# Mutating a nanobody against acylphosphatase

The target is acylphosphatase: MTEALRRRRVRFVVSGFVQGVGFRWFVREEAASRGLTGFVRNCPDGTVRGEAEGERALLEEFLESLRRGPSAARVDGVEIQEIPCTHRKGFRIEF

The starting nanobody, numbered sequentially rather than by an antibody scheme: QVQLQESGGGLVQPGGSLRLSCAASGTDVSKRSMGWYRQAPGKERELVASILHDGRTLYAESVEGRFTISRDNVKNTLYLQMNSLKPEDTAMYYCRDYRSGSWGQGTQVTVSS

This is the structural model for those sequences.
């Protein structure tokens, strides 16, 4: 089994000054450009949360980009939990 | 339909150089995130280098400083310049378009004295 190509799905929680700064658009572009599927949303507690699924190596690059974020954001942390794949298509911003 | 064709592989001595090409059709290379992967005999296919839609590049630690990913938007072609080649770089090399998931057929690189 090829570990780098293995499909994985994660739940992520991004904390910091991350809402109202273009973060959800940033996440969608970073995911879609790598062929990842999933979603992202703002949460009432001030976090940005979602799920992303795809090839392990590209998913890892995506998760590292979340630690940087868009220029207007301050990312204090990214929590990640592996979850079962769903094989759903597309990457969406949810409200 | 995205189609990718690699070329430029061959036999080279340690310390040598090669440039791999990936001619693309059905997509605009200037606007896509793409990468080069390799697979040595008995090993897993691994990501070697990425070029993102905005031009940022990323490299595996094992090749950083020796390999350069680039593209020529006029020729609609992705490149991998490989310098200071080592026997452990011996592998089948593949290009990939991330959005479509399409692969090329591969080109063999063999580094041997």
């Amino acid at each position: 089994m090829t570990e780098a190509l293995r499909r994985r799905r994660v739940r992520f929680v991004v904390s910091g000054f991350v809402q109202g700064v273009g973060f959800r658009w940033f996440v969608r572009e970073e995911a879609a450009s790598r062929g990842l599927t999933g979603f992202v949303r703002n949460c009432p507690d001030g976090t940005v949360r979602g799920e992303a699924e795809g090839e392990r190596a590209l998913l890892e690059e995506f998760l590292e980009s979340l630690r940087r974020g868009p220029s207007a954001a301050r990312v204090d942390g990214v929590e990640i939990q592996e979850i079962p794949c769903t094989h759903r298509k597309g990457f969406r911003i949810e409200f | 339909q995205v189609q990718l064709q690699e070329s430029g592989g061959g036999l080279v001595q340690p310390g040598g150089s090669l440039r791999l090409s990936c001619a693309a059709s059905g997509t605009d290379v200037s606007k896509r995130s793409m990468g080069w992967y390799r697979q040595a005999p008995g090993k897993e296919r691994e990501l070697v280098a990425s070029i993102l839609h905005d031009g940022r590049t990323l490299y595996a630690e094992s090749v950083e400083g020796r390999f350069t990913i680039s593209r020529d938007n006029v020729k609609n072609t992705l490149y991998l310049q490989m310098n200071s080649l080592k026997p452990e770089d011996t592998a089948m090399y593949y290009c990939r378009d991330y959005r479509s998931g399409s692969w090329g057929q591969g080109t063999q690189v063999t580094v041997s004295s």

All structures and binding effects here are computed rather than measured, and they may be mistaken.

## Y98->T

Binder Y98, in CDR3, rests against target R34 and L58. The Y98->T mutant's predicted affinity for the target falls sharply, and it has no reliable modelled pose. Threonine is probably too short to replace a ring that can cover both a leucine and the hydrocarbon stem of an arginine.

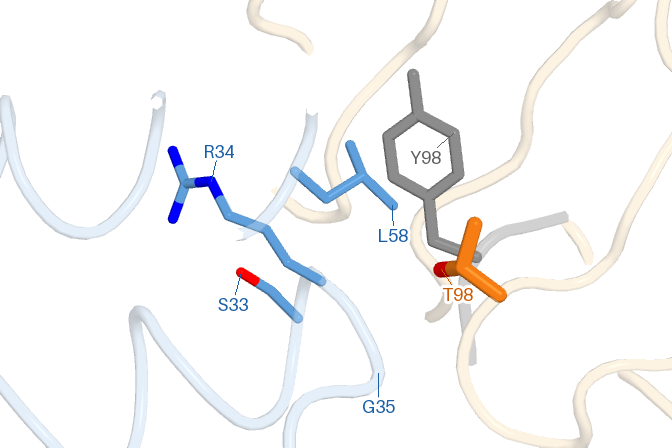
Y98->T beside target S33, R34, G35 and L58, with the old side chain gray, the new one orange and target residues blue. Only one of the repeated predictions is pictured each time, with dashes for its possible hydrogen bonds; only those that persist from model to model count as bonds in the text.

## R96->D

Binder R96, also in CDR3, forms a salt bridge with E55 on a target strand. R96->D is a predicted step back from the best design so far, still the starting sequence. Its position on the target is uncertain, but replacing a positive charge with a negative one would remove the partner of target E55.

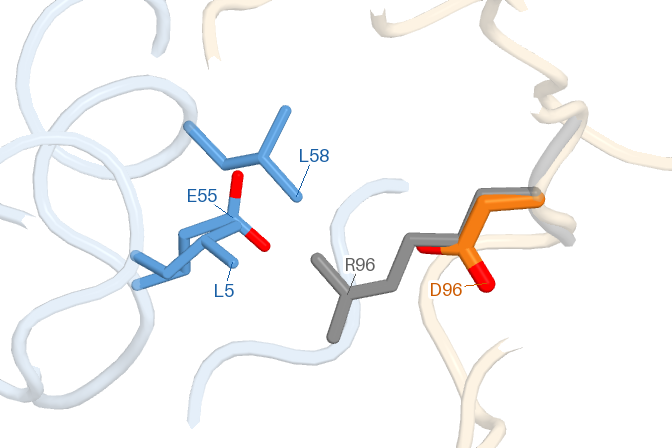
R96->D, laid onto the earlier pose, with target L5, E55 and L58.

## S33->K and R56->T

Binder S33, in CDR1, touches the target's own S33. Binder R56, in CDR2, pairs with target E30 while lying near the like charges of target R34 and R68. Following S33->K and R56->T, the target is expected to be bound far less well, and no clear pose emerges. Lysine may crowd a close contact and threonine cannot form the salt bridge, but their effects are not separable here.

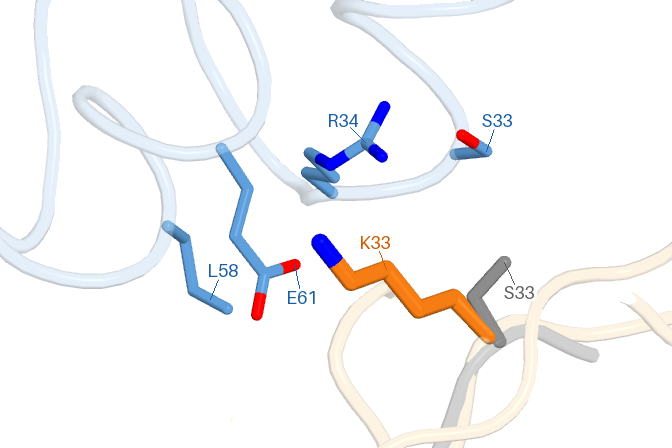
S33->K, laid onto the earlier pose, with target S33, R34, L58 and E61.

## S33->T

This mutation adds just a methyl group to binder S33, where it meets S33 on a target helix. Predicted affinity drops steeply, and the mutant cannot be placed with confidence. Since threonine keeps the hydroxyl, the likely difficulty is too little room for its branched shape.

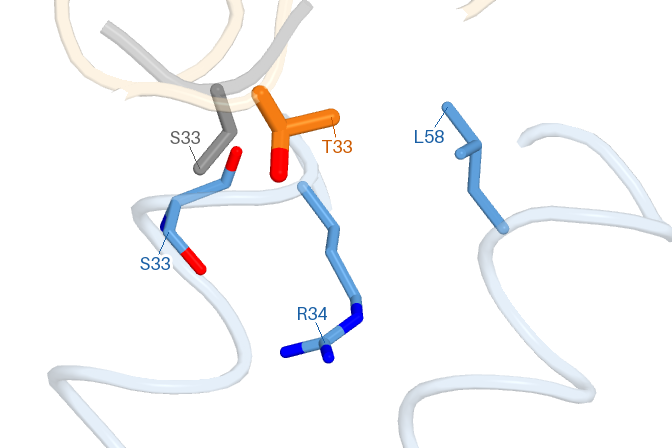
S33->T with target S33, R34 and L58.

## R96->K

Lysine keeps the positive charge with which binder R96 engages target E55. R96->K brings essentially no predicted change from the best design so far, and is not carried forward.

K96 retains the salt bridge, but the pose shifts. Binder L52 now touches target E61, and binder R56 and R99 form salt bridges with target E61 and E29, respectively. Binder S33 leaves target S33, binder L47 leaves target A57, and binder S50 loses its hydrogen bond to target E61. These gains and losses appear to balance, with either basic side chain able to serve at position 96.

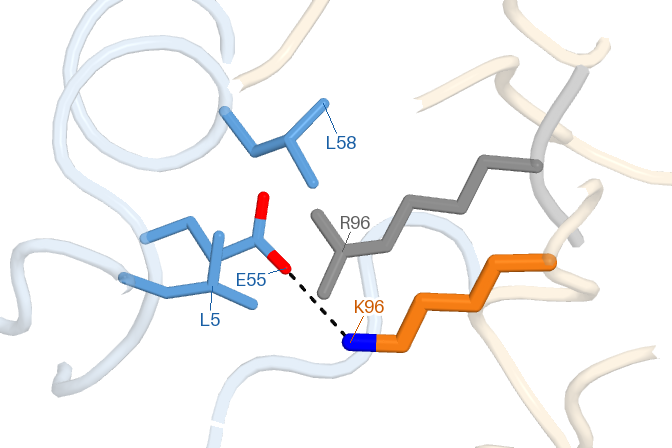
R96->K with target L5, E55 and L58.

## S50->L

Binder S50, in CDR2, hydrogen bonds to target E61. Following S50->L, binding is expected to be weaker than for the best design so far. The mutant's pose is unresolved. Leucine has no hydroxyl to donate the bond and would bring a larger, nonpolar group up to the carboxylate.

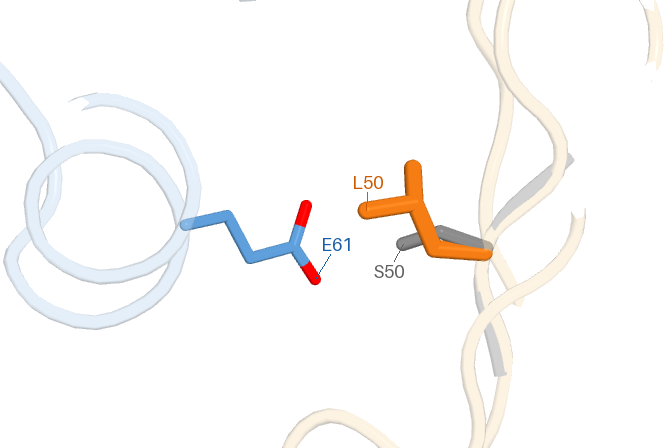
S50->L, laid onto the earlier pose, with target E61.

## Y98->D

Aspartate replaces the binder ring that lies against target R34 and L58. The Y98->D mutant's computed affinity is much lower, with no dependable pose. A negative charge might seem a good match for target R34, but it apparently cannot make up for the lost packing, and it is a poor neighbour for leucine.

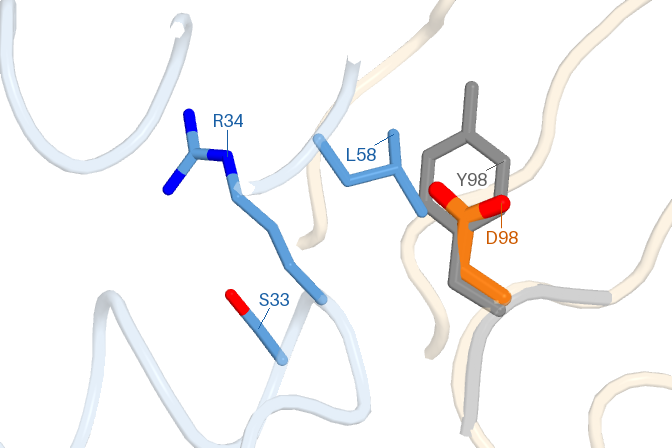
Y98->D, laid onto the earlier pose, with target S33, R34 and L58.

## L52->G

Binder L52, in CDR2, leans on target R34. L52->G is a large predicted setback against the best design so far, and leaves the binding geometry uncertain. Glycine removes the side chain and frees the backbone, so it may both open a gap and loosen the loop.

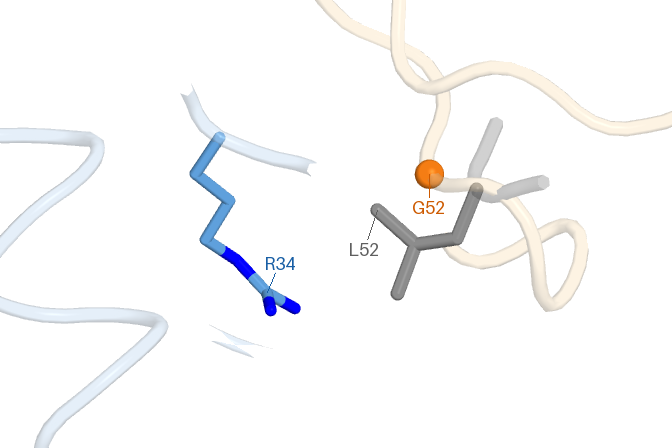
L52->G with target R34.

## S50->R and Y98->H

These mutations alter the binder's hydrogen bond from S50 to target E61 and its packing of Y98 against target R34 and L58. Following both, the target is expected to be held much more weakly, and no convincing pose is found. Arginine could pair with glutamate but may not fit in a serine's space, while histidine offers a smaller, more polar ring. Either or both could be responsible.

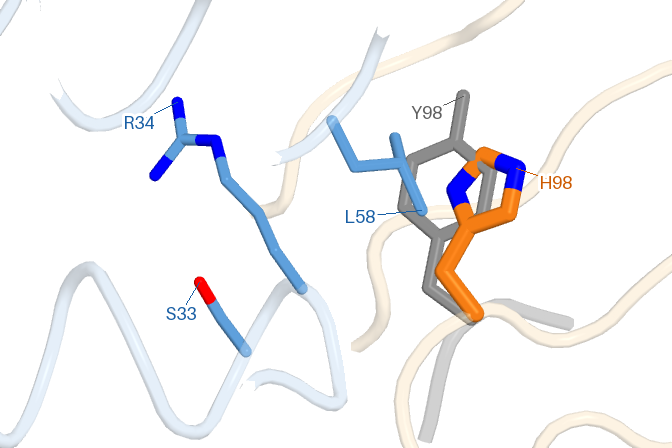
Y98->H with target S33, R34 and L58.

## R96->L

Leucine puts an uncharged side chain where binder R96 pairs with target E55. Predicted affinity decreases greatly, and the mutant has no well-defined pose. Of arginine, lysine, aspartate and leucine, only the basic residues sustain predicted binding, which points to the salt bridge. The contacts do not explain why leucine fares worse than aspartate.

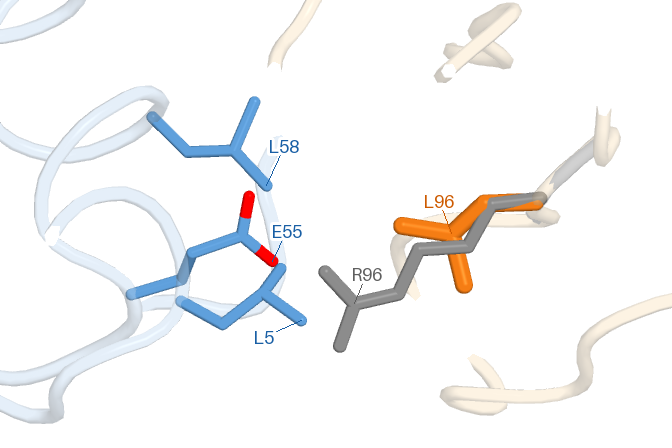
R96->L, laid onto the earlier pose, with target L5, E55 and L58.

## Y98->G

This mutation removes the whole binder side chain that covers target R34 and L58. Y98->G is a predicted regression from the best design so far, without a trustworthy pose. The loss is milder than with threonine or aspartate, so size alone does not set the order. All three, however, lack the ring, which suggests that its broad surface matters.

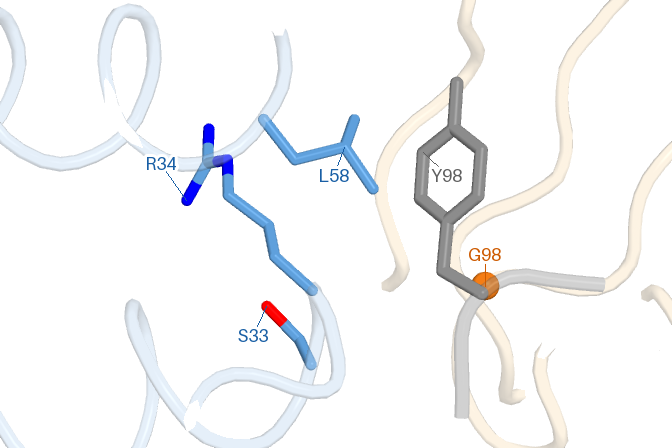
Y98->G, laid onto the earlier pose, with target S33, R34 and L58.

## R99->P

Binder R99, in CDR3, only grazes target A32 and S33. Following R99->P, the target is expected to be bound less well, and the pose is in doubt. Such light contacts hardly explain the loss. Proline restricts the backbone and might disturb the neighbouring binder Y98.

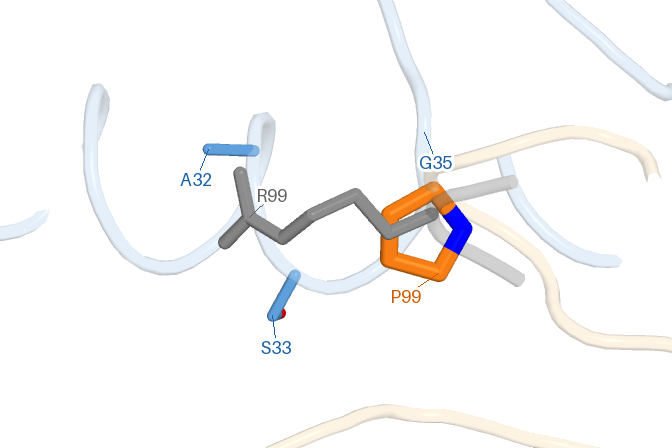
R99->P with target A32, S33 and G35.

## R56->N

Binder R56 has mixed surroundings, with a salt bridge to target E30 and possible repulsion from target R34 and R68. The R56->N mutant's predicted affinity is far lower, and its placement is unreliable. Neutral asparagine would relieve the repulsion, but the long reach and the attraction to target E30 seem to be worth more.

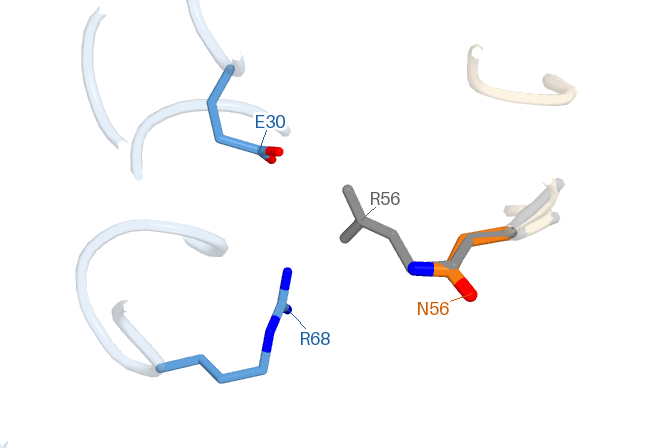
R56->N, laid onto the earlier pose, with target E30 and R68.

## H53->Y and L58->F

Both positions lie in the binder's CDR2, where H53 touches target S33 and L58 touches target E61. H53->Y with L58->F is a predicted improvement, and this mutant becomes the best design so far.

Binder Y53 keeps the contact with target S33, extends to target E29 and hydrogen bonds to target E30. Binder F58 meets target E61 as leucine did. The added contacts make tyrosine the more plausible source of the gain, though this mutant alone cannot establish that.

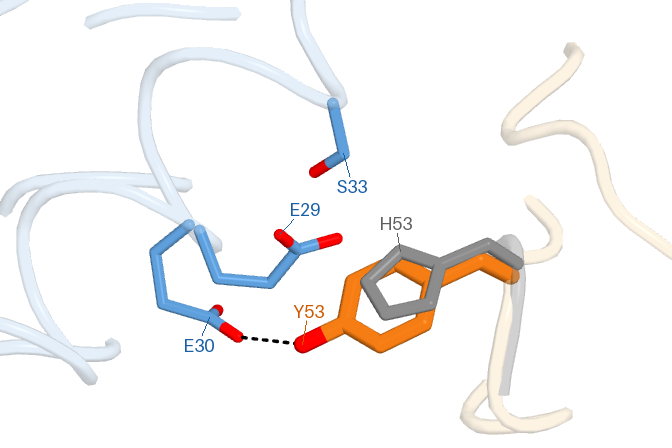
H53->Y with target E29, E30 and S33.

## S33->N and R96->D

In the best design so far, binder S33 still touches target S33, and binder R96 still pairs with target E55. Following S33->N and R96->D, binding is expected to be much weaker.

The nanobody adopts a different pose, in which its N33 touches and hydrogen bonds to target S33, and its D96 forms a salt bridge with target R28. Favorable-looking contacts in a new orientation need not replace those left behind. Losing the link to target E55 probably contributes, but the share due to N33 is unknown.

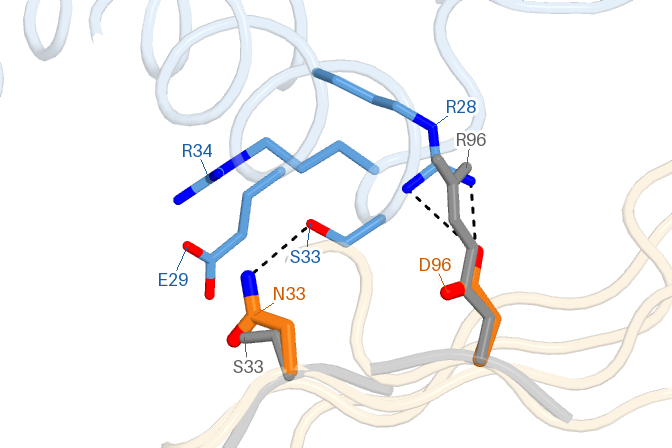
S33->N and R96->D, with the old binder laid onto the new pose, beside target R28, E29, S33 and R34.

## L52->I

Isoleucine is an isomer of leucine, so this mutation reshapes the binder side chain against target R34 without changing its size. Predicted affinity increases, and L52->I is carried forward with Y53 and F58.

Binder I52 touches the same target arginine, so the contacts do not account for the gain. Branching closer to the backbone may improve the fit or steady CDR2, which would agree with the poor prediction for glycine.

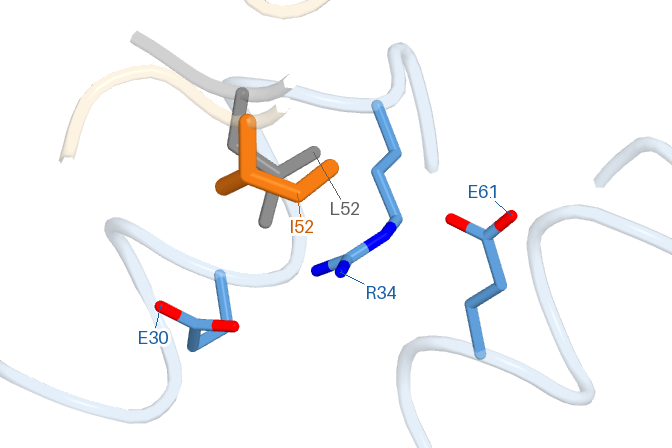
L52->I with target E30, R34 and E61.

## S50->G and R99->L

Binder S50 donates its hydrogen bond to target E61. In the current pose, binder R99 forms a salt bridge with target E29 and rests on target A32. S50->G with R99->L falls far behind the best design so far in predicted binding, and yields no secure pose. Each mutation removes a polar partner for a target glutamate, so the loss cannot be assigned to just one.

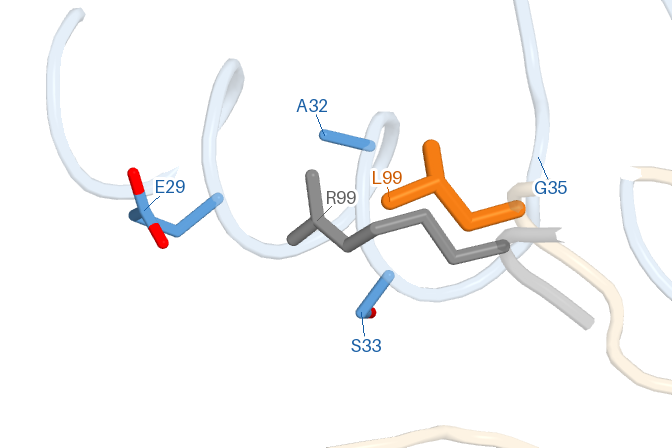
R99->L with target E29, A32, S33 and G35.

## Y53->R

Binder Y53 lies along target E29, E30 and S33, with a hydrogen bond to E30. Following Y53->R, the target is expected to be bound far more weakly than by the best design so far.

Binder R53 forms a salt bridge with target E29 and still touches target S33, but gives up target E30. Binder I52 and R56 also lose their proximity to target R34. Although this patch is acidic, it seems to prefer tyrosine's flat ring and hydroxyl to a flexible positive side chain.

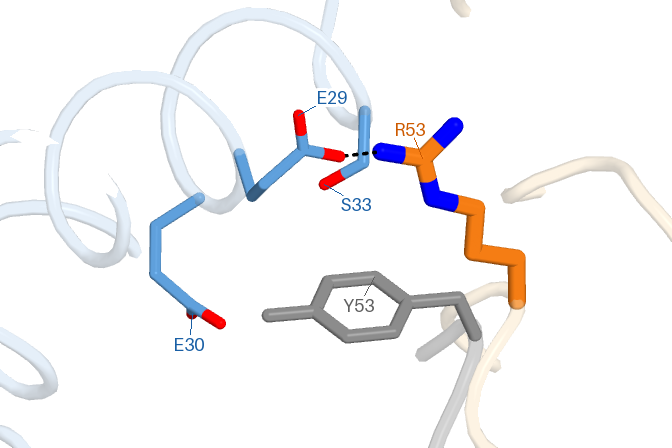
Y53->R with target E29, E30 and S33.

## F58->L

Binder F58 sits against target E61, and this mutation restores the starting leucine. The F58->L mutant's predicted affinity rises, making it the best design so far.

Binder L58 keeps the contact with target E61, while binder I52 no longer packs against target R34. These contacts offer no clear reason for the gain. With I52 present, leucine is preferred to phenylalanine, which supports Y53 as the useful half of the earlier double mutation.

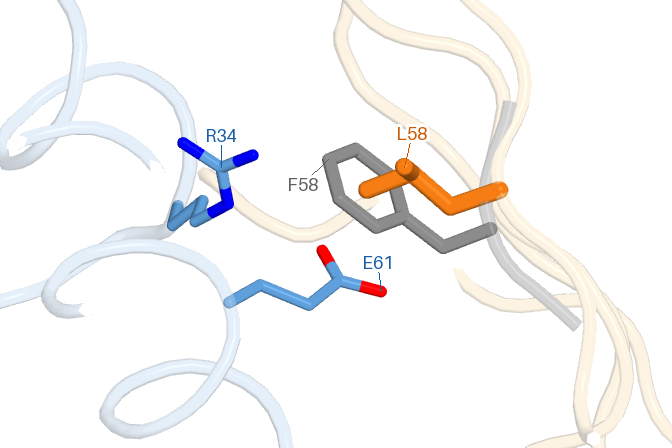
F58->L with target R34 and E61.

## The resulting design

The best design overall carries L52->I and H53->Y. It is predicted to bind far better than the starting nanobody, and its interface is modelled with confidence.

Its sequence is: QVQLQESGGGLVQPGGSLRLSCAASGTDVSKRSMGWYRQAPGKERELVASIIYDGRTLYAESVEGRFTISRDNVKNTLYLQMNSLKPEDTAMYYCRDYRSGSWGQGTQVTVSS

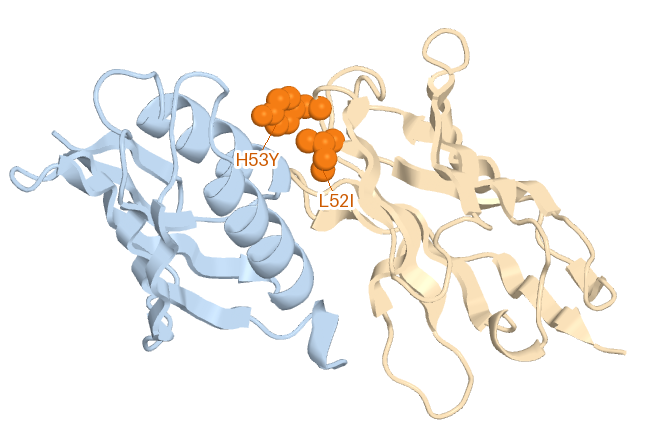
The final complex, with the target pale blue, the binder pale orange and side chains that differ from the start as orange spheres.

## What this target wants from a binder

The predictions favor suitable partners for the target's glutamates. Binder position 96 needs a positive side chain for target E55, with arginine and lysine about equal. Binder R56 pairs with target E30 and is worth keeping despite nearby target arginines. Binder S50 supplies a small hydrogen bond donor for target E61, and every mutant that replaces it fares worse.

They also favor tyrosines along the target helix running from E29 to R34. Binder Y53 covers target E29, E30 and S33, while binder Y98 bridges target R34 and L58. Around these, the preferred binder residues are a small serine at 33, isoleucine at 52 and leucine at 58. Binder R99, resting on target A32, is best left in place on the limited evidence.

The binder's framework completes the modelled interface: Y37 hydrogen bonds to target E55, Y37 and W103 touch target L5, L47 meets target A57, and E44 and R45 meet target T2. These positions are not mutated, so their preferences are unknown.

The predictions argue against removing the positive charge at binder 56 or 96, enlarging 33, or shrinking 98. They also disfavor leucine at 50, glycine at 52 and proline at 99. Adding a charge simply because an opposite one is nearby, as with R53 or D98, is predicted to cost more than it gains when it displaces a well-placed ring.